Shaping a minibinder for a bacterial CYTH domain

The site on this bacterial CYTH domain-containing protein posed a problem of mixed chemistry. Its helices and strands presented leucines, isoleucines and tyrosines, with charged side chains close by. A binder had to shield the greasy surface from water without stranding those charges.

The target sequence was: MNIEIEAKLKVKSLEEVKHRLVELGAEFLEEQLQKDCYFDDENKTLAKGDKCLRLRRELVTGKERFFLTYKGAKEKDQFKKRREINIEIKDPDSVEMLLAALNYRRVLIVEKKRNTWQYCDCIVALDELPVLGNFVEIEGPSDEKICKVQKNLAMAHLPHIPRSYASLMEEKSILRSTAKDELRTGEKRATE

The starting minibinder, 63 residues long, was: MVEERFEEQKRNLEQFVEVLRELGVEVEGYKIEQPEINPDYAEMTLYIRHRGRILEFVSIVEL

Co-folded model of the target and the binder:
């Protein structure tokens, strides 16, 4: 069982952050396209408990990998701290069939491009999401080390965002669905 | 090495069972085998009690 400690920050420009990482001598690790499928039951039991179950498809240089991640409820701290179980899945179709048999369904899909860097003892992720915009996540072994990295990136003034991408996306998805239901108009999802 | 990859799959199955139990799933049993005839493969079997029935899930992966 691992404890994930991270800070999520909204930023205006990933290029500016990338430039600073280079100036600081950080090591570029990889660029990934990620498609995250989130699961919950009919009663939204995981969401109500501030828990997460995600099947992630990672694409790196044409190679696919799949990971099932469970995240427990967040601890009440300034940083996101939660229990995490992360497992590479070689048969994602079977896993999804099992989840469906247990009445767990896809409730949200989040796609992003992620550039990952190593800096000090932290992993710094530069995330581009089509709907939500640009973010930086700093994951590390302690609050102190994360804060130091945030400071060195000139981001100490930015507030930590406690909400997950899934939560932020779910809010936008609900608002968009409500507007479409009120209009009862034809299909516009393919053109958005 | 094949032996190391088998132990990795065994640990992954154990963690997967842990995830299921965190979800409140009744896991009746599980096993992972490396058949003598096909030692380059692992066969994973999971037995789950759901709504009074035992569901069997089998996954076969190349090591």

It met the target mainly through its first helix and its second and third strands. Each mutant was made from the running best and compared with it. All structures and binding effects here came from calculation, with none measured in the laboratory.

The first mutant changed binder Leu20 to Lys in the first helix, where the leucine had only grazed target Leu98 and Leu102. It was predicted to bind far worse, and the starting design was kept. No reliable binding arrangement emerged, plausibly because a charge was costly to bury among leucines.

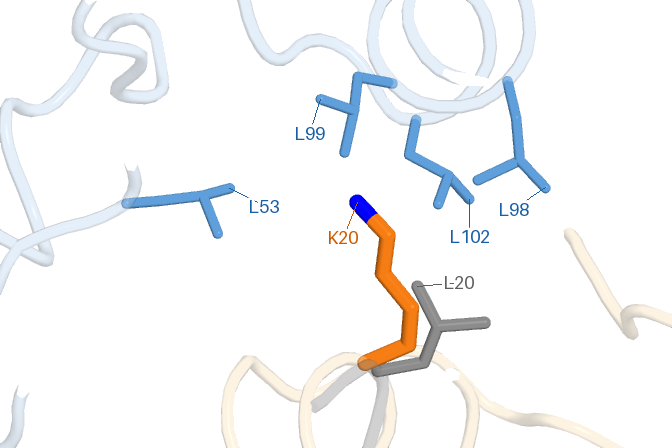
Leu20 to Lys, laid onto the earlier pose, with the old side chain gray, the new one orange, and target Leu53, Leu98, Leu99 and Leu102 blue. Each close-up shows one of several predicted models, with close polar atoms joined by dashes; the text goes by what most predictions agree on, which may be fewer bonds.

One helical turn away, binder Phe16 to Arg replaced a ring that rested against target Leu68, Ile87, Val95 and Leu98. Computed binding went down sharply. Again the binder could not be placed with confidence, which suggested that this nonpolar patch could not compensate a charge for its lost water.

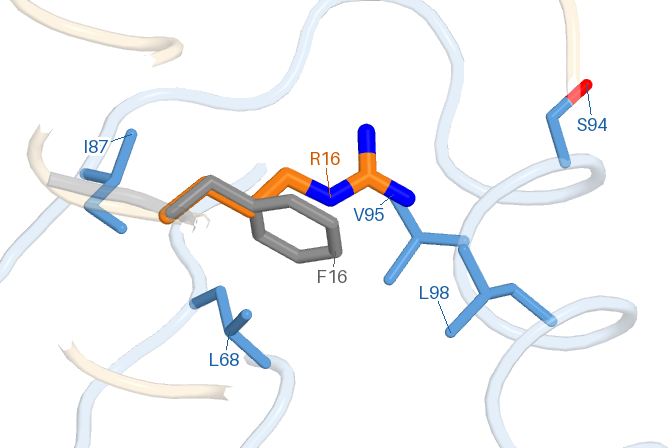
Phe16 to Arg, laid onto the earlier pose, near target Leu68, Ile87, Val95 and Leu98.

Binder Leu20 to Trp revisited the loose contact with target Leu98 and Leu102. This mutant was predicted to bind better and became the running best. The tryptophan lay against target Leu53, Leu99 and Leu102, and the binder shifted, bringing its Leu13 onto target Ile87. The broad indole probably filled hydrophobic space that leucine had left open.

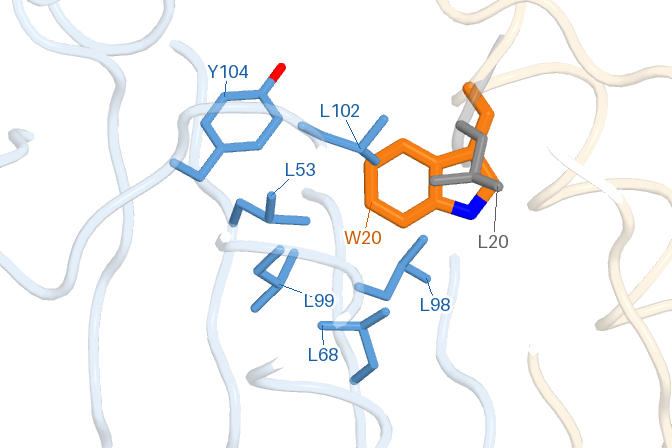
Leu20 to Trp among target Leu53, Leu98, Leu99 and Leu102.

Next came binder Phe16 to Leu. By then the ring touched target Leu53, Leu68, Thr69, Tyr70, Ile85 and Ile87, all in strands. The calculation strongly disfavored the replacement. Leucine reached only target Ile87, and binder Trp20 lost target Leu53. In this setting, the smaller side chain apparently could not span the sheet.

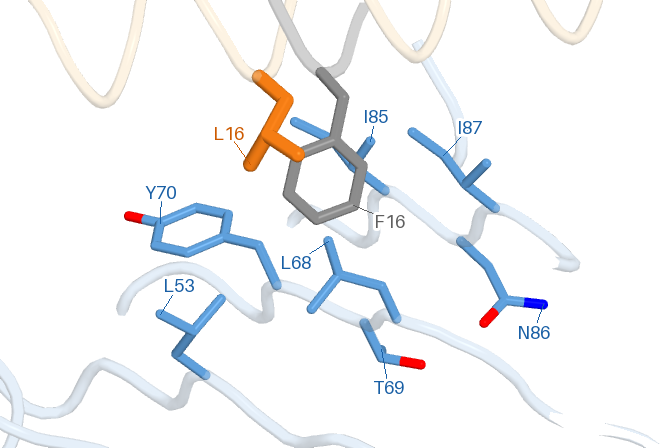
Phe16 to Leu facing target Leu53, Leu68, Tyr70, Ile85 and Ile87.

A double mutant combined binder Val19 to Phe with Ile60 to Trp. The helical valine touched target Tyr70 and Ile85, while the isoleucine, in the third strand, shared a backbone hydrogen bond with target Lys90. The pair was predicted to destabilize the complex greatly. The new phenylalanine added target Leu53 and Leu68, but the binder moved, and the tryptophan merely brushed Lys90. Crowding or the lost hydrogen bond could have been responsible; neither replacement was tested alone.

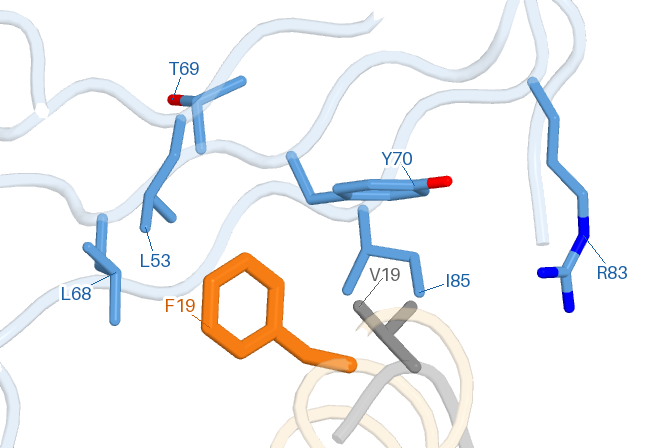
Val19 to Phe beside target Leu53, Leu68, Tyr70 and Ile85.

Binder Leu23 to Ile altered a helix residue that leaned on target Leu46 and Tyr70. Computed binding went down. Isoleucine kept both partners and added target Tyr104, including a hydrogen bond, but the pose changed and binder Asn12 and Leu13 left target Ile87. Branching nearer the backbone may have repositioned the helix, trading a local gain for losses farther away.

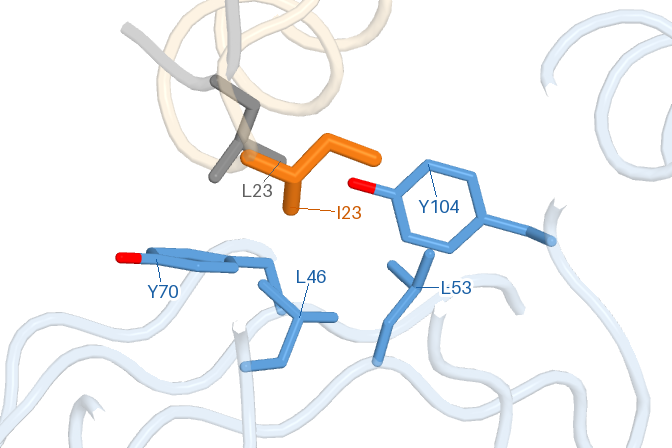
Leu23 to Ile with target Leu46, Leu53, Tyr70 and Tyr104.

In the binder's second strand, Met44 to Gly removed a side chain that touched target Ile87. The replacement was predicted to be helpful and joined Trp20 in the running best. Glycine made no lasting contact, but the binder resettled: its Glu22 hydrogen-bonded to target Tyr70, and its Ile48 and His50 met target Leu98 and Leu102, respectively. Binder Phe16 meanwhile lost target Leu53, Thr69 and Tyr70. Removing bulk perhaps allowed a better overall fit.

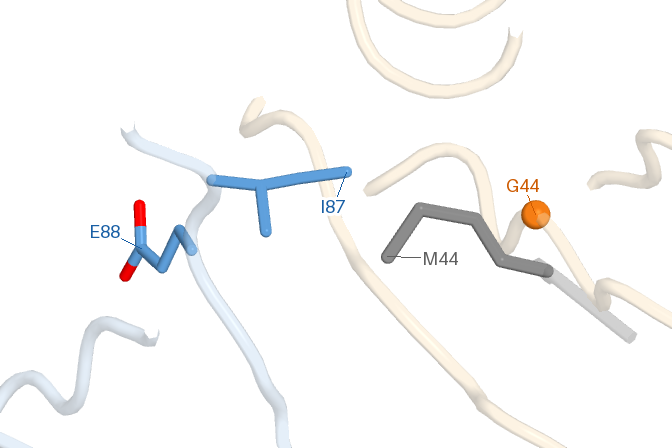
Met44 to Gly near target Ile87 and Glu88.

Binder Glu43 to Asp and Val58 to Leu were then made together in the strands. The glutamate had formed a salt bridge with target Lys90, and the valine had skimmed target Ile89 and Lys90. The mutant was predicted to bind worse. Neither new residue held a steady contact. Aspartate may have been too short for the bridge, although its effect could not be separated from the leucine's.

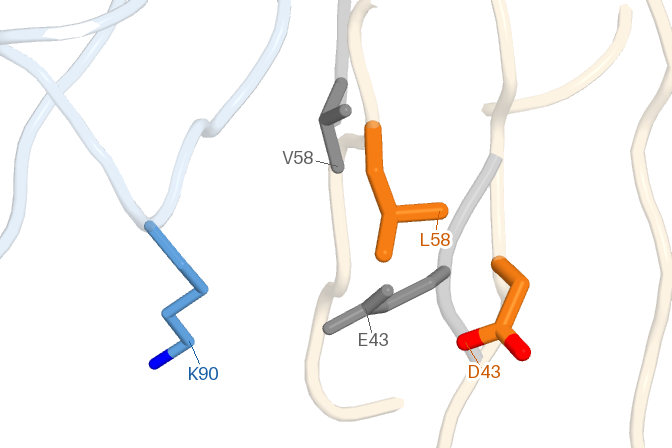
Glu43 to Asp and Val58 to Leu near target Lys90.

Binder Phe16 to Leu was repeated with Gly44 present, the ring now touching target Leu68, Ile85 and Ile87. It was predicted to be essentially harmless, though it was not adopted. Leucine again reached only Ile87, while binder Ile48 gained target Leu102. The ring had covered less of the sheet in this pose, so there was probably less to lose.

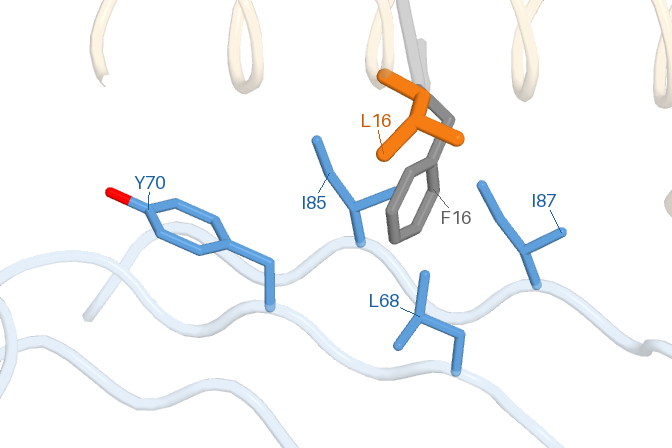
Phe16 to Leu with target Leu68, Tyr70, Ile85 and Ile87.

Another mutant paired binder Asn12 to Ile with Phe16 to Leu. Both original helix residues touched target Ile87, and the ring also met Leu68 and Ile85. Computed binding fell steeply. Both new side chains contacted Ile87, but the binder shifted, and its Trp20 exchanged target Leu102 for Leu98. Since the leucine alone had been tolerated, either the isoleucine or the combination seemed responsible.

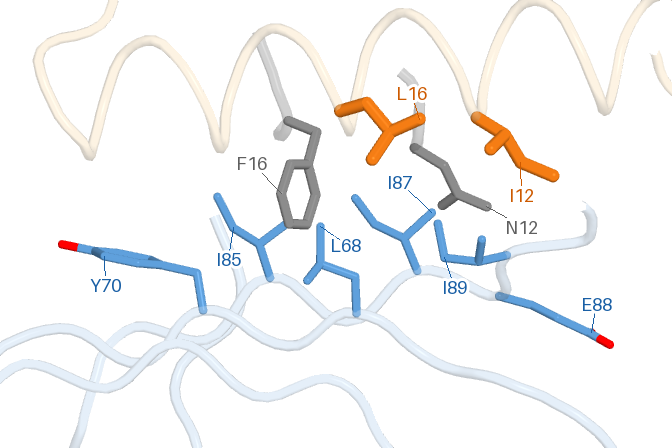
Asn12 to Ile and Phe16 to Leu opposite target Leu68, Tyr70, Ile85 and Ile87.

Binder Asn12 to Ile was then made alone, at the same contact with target Ile87. Computed binding hardly changed, and the running best stood. Isoleucine kept that contact, and binder Phe16 gained target Tyr70. Two individually tolerated replacements had thus been strongly disfavored together, perhaps because the ring steadied the helix against changes nearby.

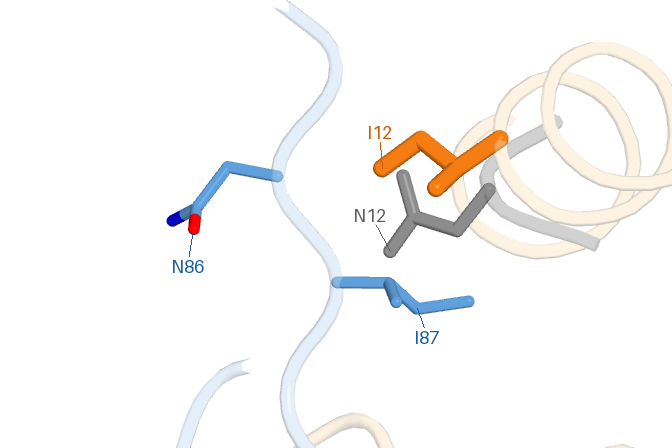
Asn12 to Ile beside target Asn86 and Ile87.

Binder Leu23 to Thr came with Phe57 to Ser. The leucine had lightly touched target Leu46, Leu53, Tyr70 and Tyr104, while the third-strand phenylalanine nestled among target Leu68, Ile87, Ile89, Val95 and Leu98. The pair was predicted to be very harmful, and no dependable complex was found. Small polar groups probably left too little hydrophobic surface, though the share of each replacement was unknown.

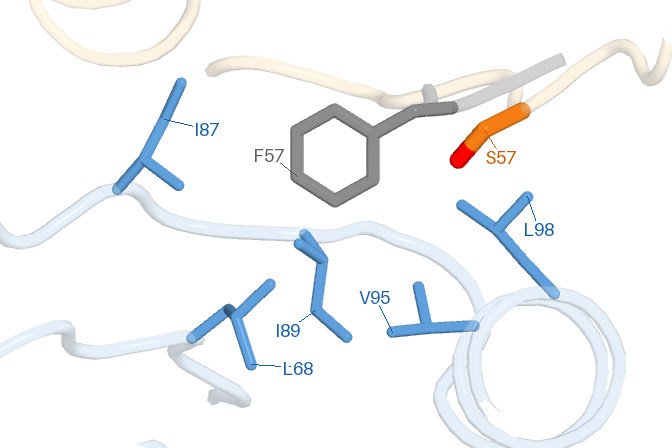
Phe57 to Ser, laid onto the earlier pose, among target Leu68, Ile87, Ile89, Val95 and Leu98.

Binder Phe57 to Val, at that same hydrophobic cluster, was combined with Ile60 to Trp. The isoleucine had run along target Glu88, Ile89 and Lys90, sharing a backbone hydrogen bond with Glu88. This mutant was predicted to bind far worse. Valine retained only target Leu98, and tryptophan only Lys90, without the hydrogen bond. Both thinner packing and disturbed strand pairing could have contributed.

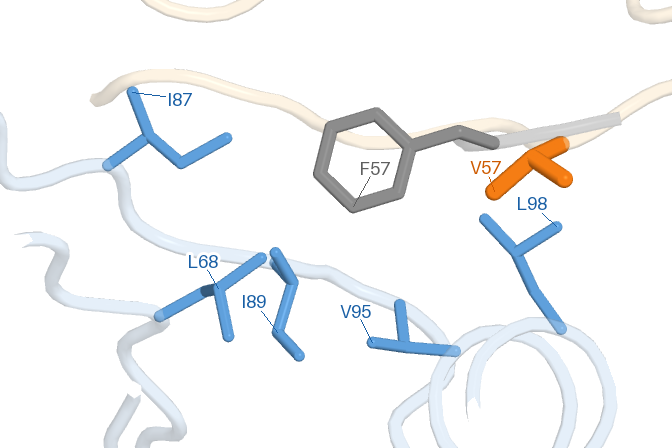
Phe57 to Val among target Leu68, Ile87, Ile89, Val95 and Leu98.

Binder Gln15 to Lys was made alongside Ser59 to Ile. The helical glutamine had hydrogen-bonded to target Asn2 and touched Ile85, and the third-strand serine had touched target Ile87. The calculation favored the pair, and both entered the running best. Lysine kept Ile85, while isoleucine settled against target Val95 and Leu98. As the binder moved, its Arg5 formed a salt bridge with target Glu88, despite nearing target Arg65, and its Gln9 hydrogen-bonded to that glutamate's backbone. Added hydrophobic burial was a plausible cause, but neither replacement could be credited alone.

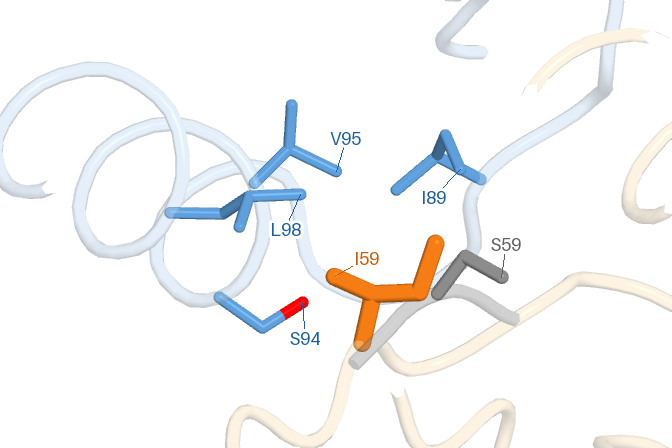
Ser59 to Ile, with the old binder laid onto the new pose, near target Ile89, Ser94, Val95 and Leu98.

Binder Glu62 to Lys reversed a third-strand charge that lay close to target Glu88 and formed a salt bridge with target Lys90. The replacement was predicted to be neutral and was not kept. The backbone hydrogen bond to Glu88 survived, as did contact with target Glu88, Ile89 and Lys90. An attraction and a repulsion disappeared together and may have cancelled.

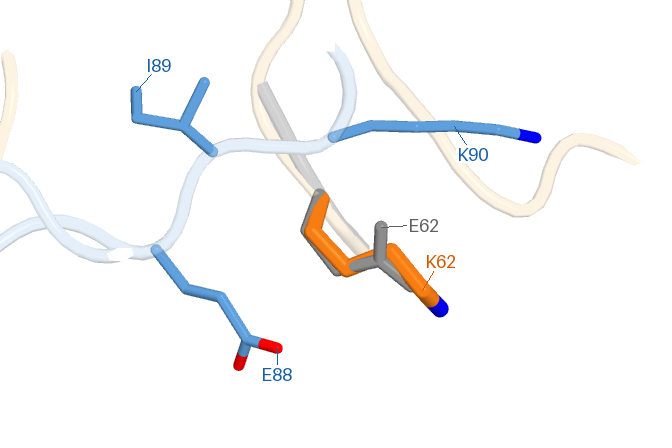
Glu62 to Lys alongside target Glu88, Ile89 and Lys90.

Binder Phe16 to Leu and Trp20 to Leu exchanged both of these aromatic helix residues at once. The phenylalanine had covered target Leu68 through Tyr70 and Ile85 through Ile87, and the tryptophan target Leu53, Leu99 and Leu102. The pair was predicted to destabilize the complex severely. The leucines reached only target Ile87 and Leu98, respectively, and a shift separated binder Arg5 and Gln9 from target Glu88. Hydrophobic character without the rings' size was apparently insufficient.

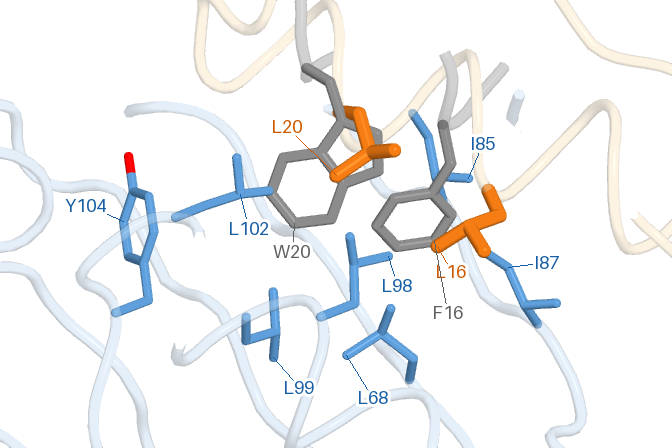
Phe16 to Leu and Trp20 to Leu with target Leu68, Ile85, Ile87, Leu98, Leu99 and Leu102.

Binder Asp40 to Glu and Val61 to Ile each added a carbon. The aspartate, in a loop, had formed a salt bridge with target Lys90, and the third-strand valine had touched target Ile87. Computed binding stayed about level, leaving the running best unchanged. Isoleucine kept its contact while glutamate lost the bridge, which hinted that this ion pair was dispensable.

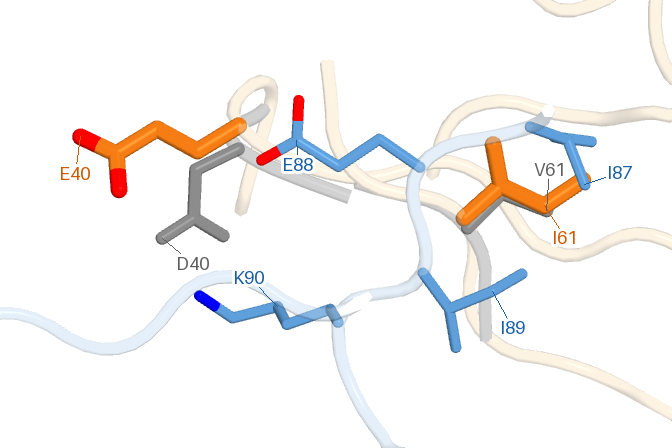
Asp40 to Glu and Val61 to Ile near target Ile87, Glu88, Ile89 and Lys90.

Binder Ile60 to Lys changed a residue that lay against target Lys90 and Asp91, paired with their backbones, and hydrogen-bonded to target Ser94. It was predicted to be harmless but brought no gain. Lysine still touched Lys90 and Asp91, though of those hydrogen bonds only the one to Lys90 remained. The position seemed to depend more on backbone pairing than on a hydrophobic side chain.

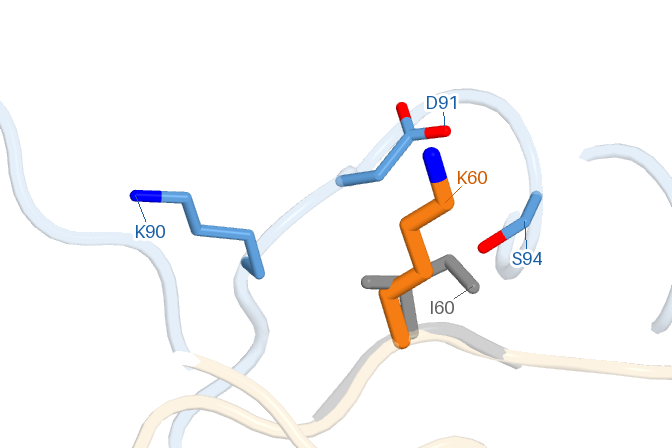
Ile60 to Lys beside target Lys90, Asp91 and Ser94.

The best design overall therefore carried Gln15 to Lys, Leu20 to Trp, Met44 to Gly and Ser59 to Ile. It was predicted to bind far better than the start, with a confidently modelled interface.

Its sequence was: MVEERFEEQKRNLEKFVEVWRELGVEVEGYKIEQPEINPDYAEGTLYIRHRGRILEFVIIVEL

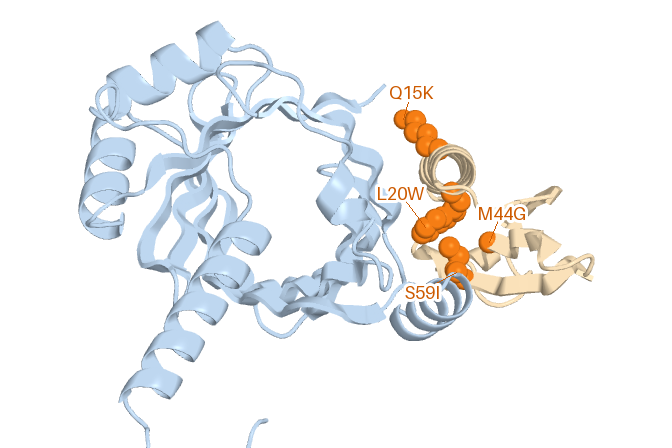
The whole final complex, with the target pale blue, the binder pale orange, and side chains that differ from the start as orange spheres.

The predictions favored a binder with a broad hydrophobic center: Trp20 against target Leu53, Leu99 and Leu102, and Phe16 across the target's strands. Leucine sufficed at binder position 16 in only one setting. Binder Phe57 and Ile59 covered the target helix around Leu98, although the evidence for both came from double mutants. Glycine was preferred to methionine at binder position 44, and leucine to isoleucine at 23.

At the rim, the favored design paired the backbone of binder positions 60 and 62 with the target stretch from Glu88 to Asp91, and either position tolerated lysine. The calculations argued against positive charge at binder positions 16 and 20, and against shrinking both rings together. They also disfavored every pair that shrank binder Phe57 or put tryptophan at position 60, and they warned against assuming that replacements tolerated separately would be tolerated together.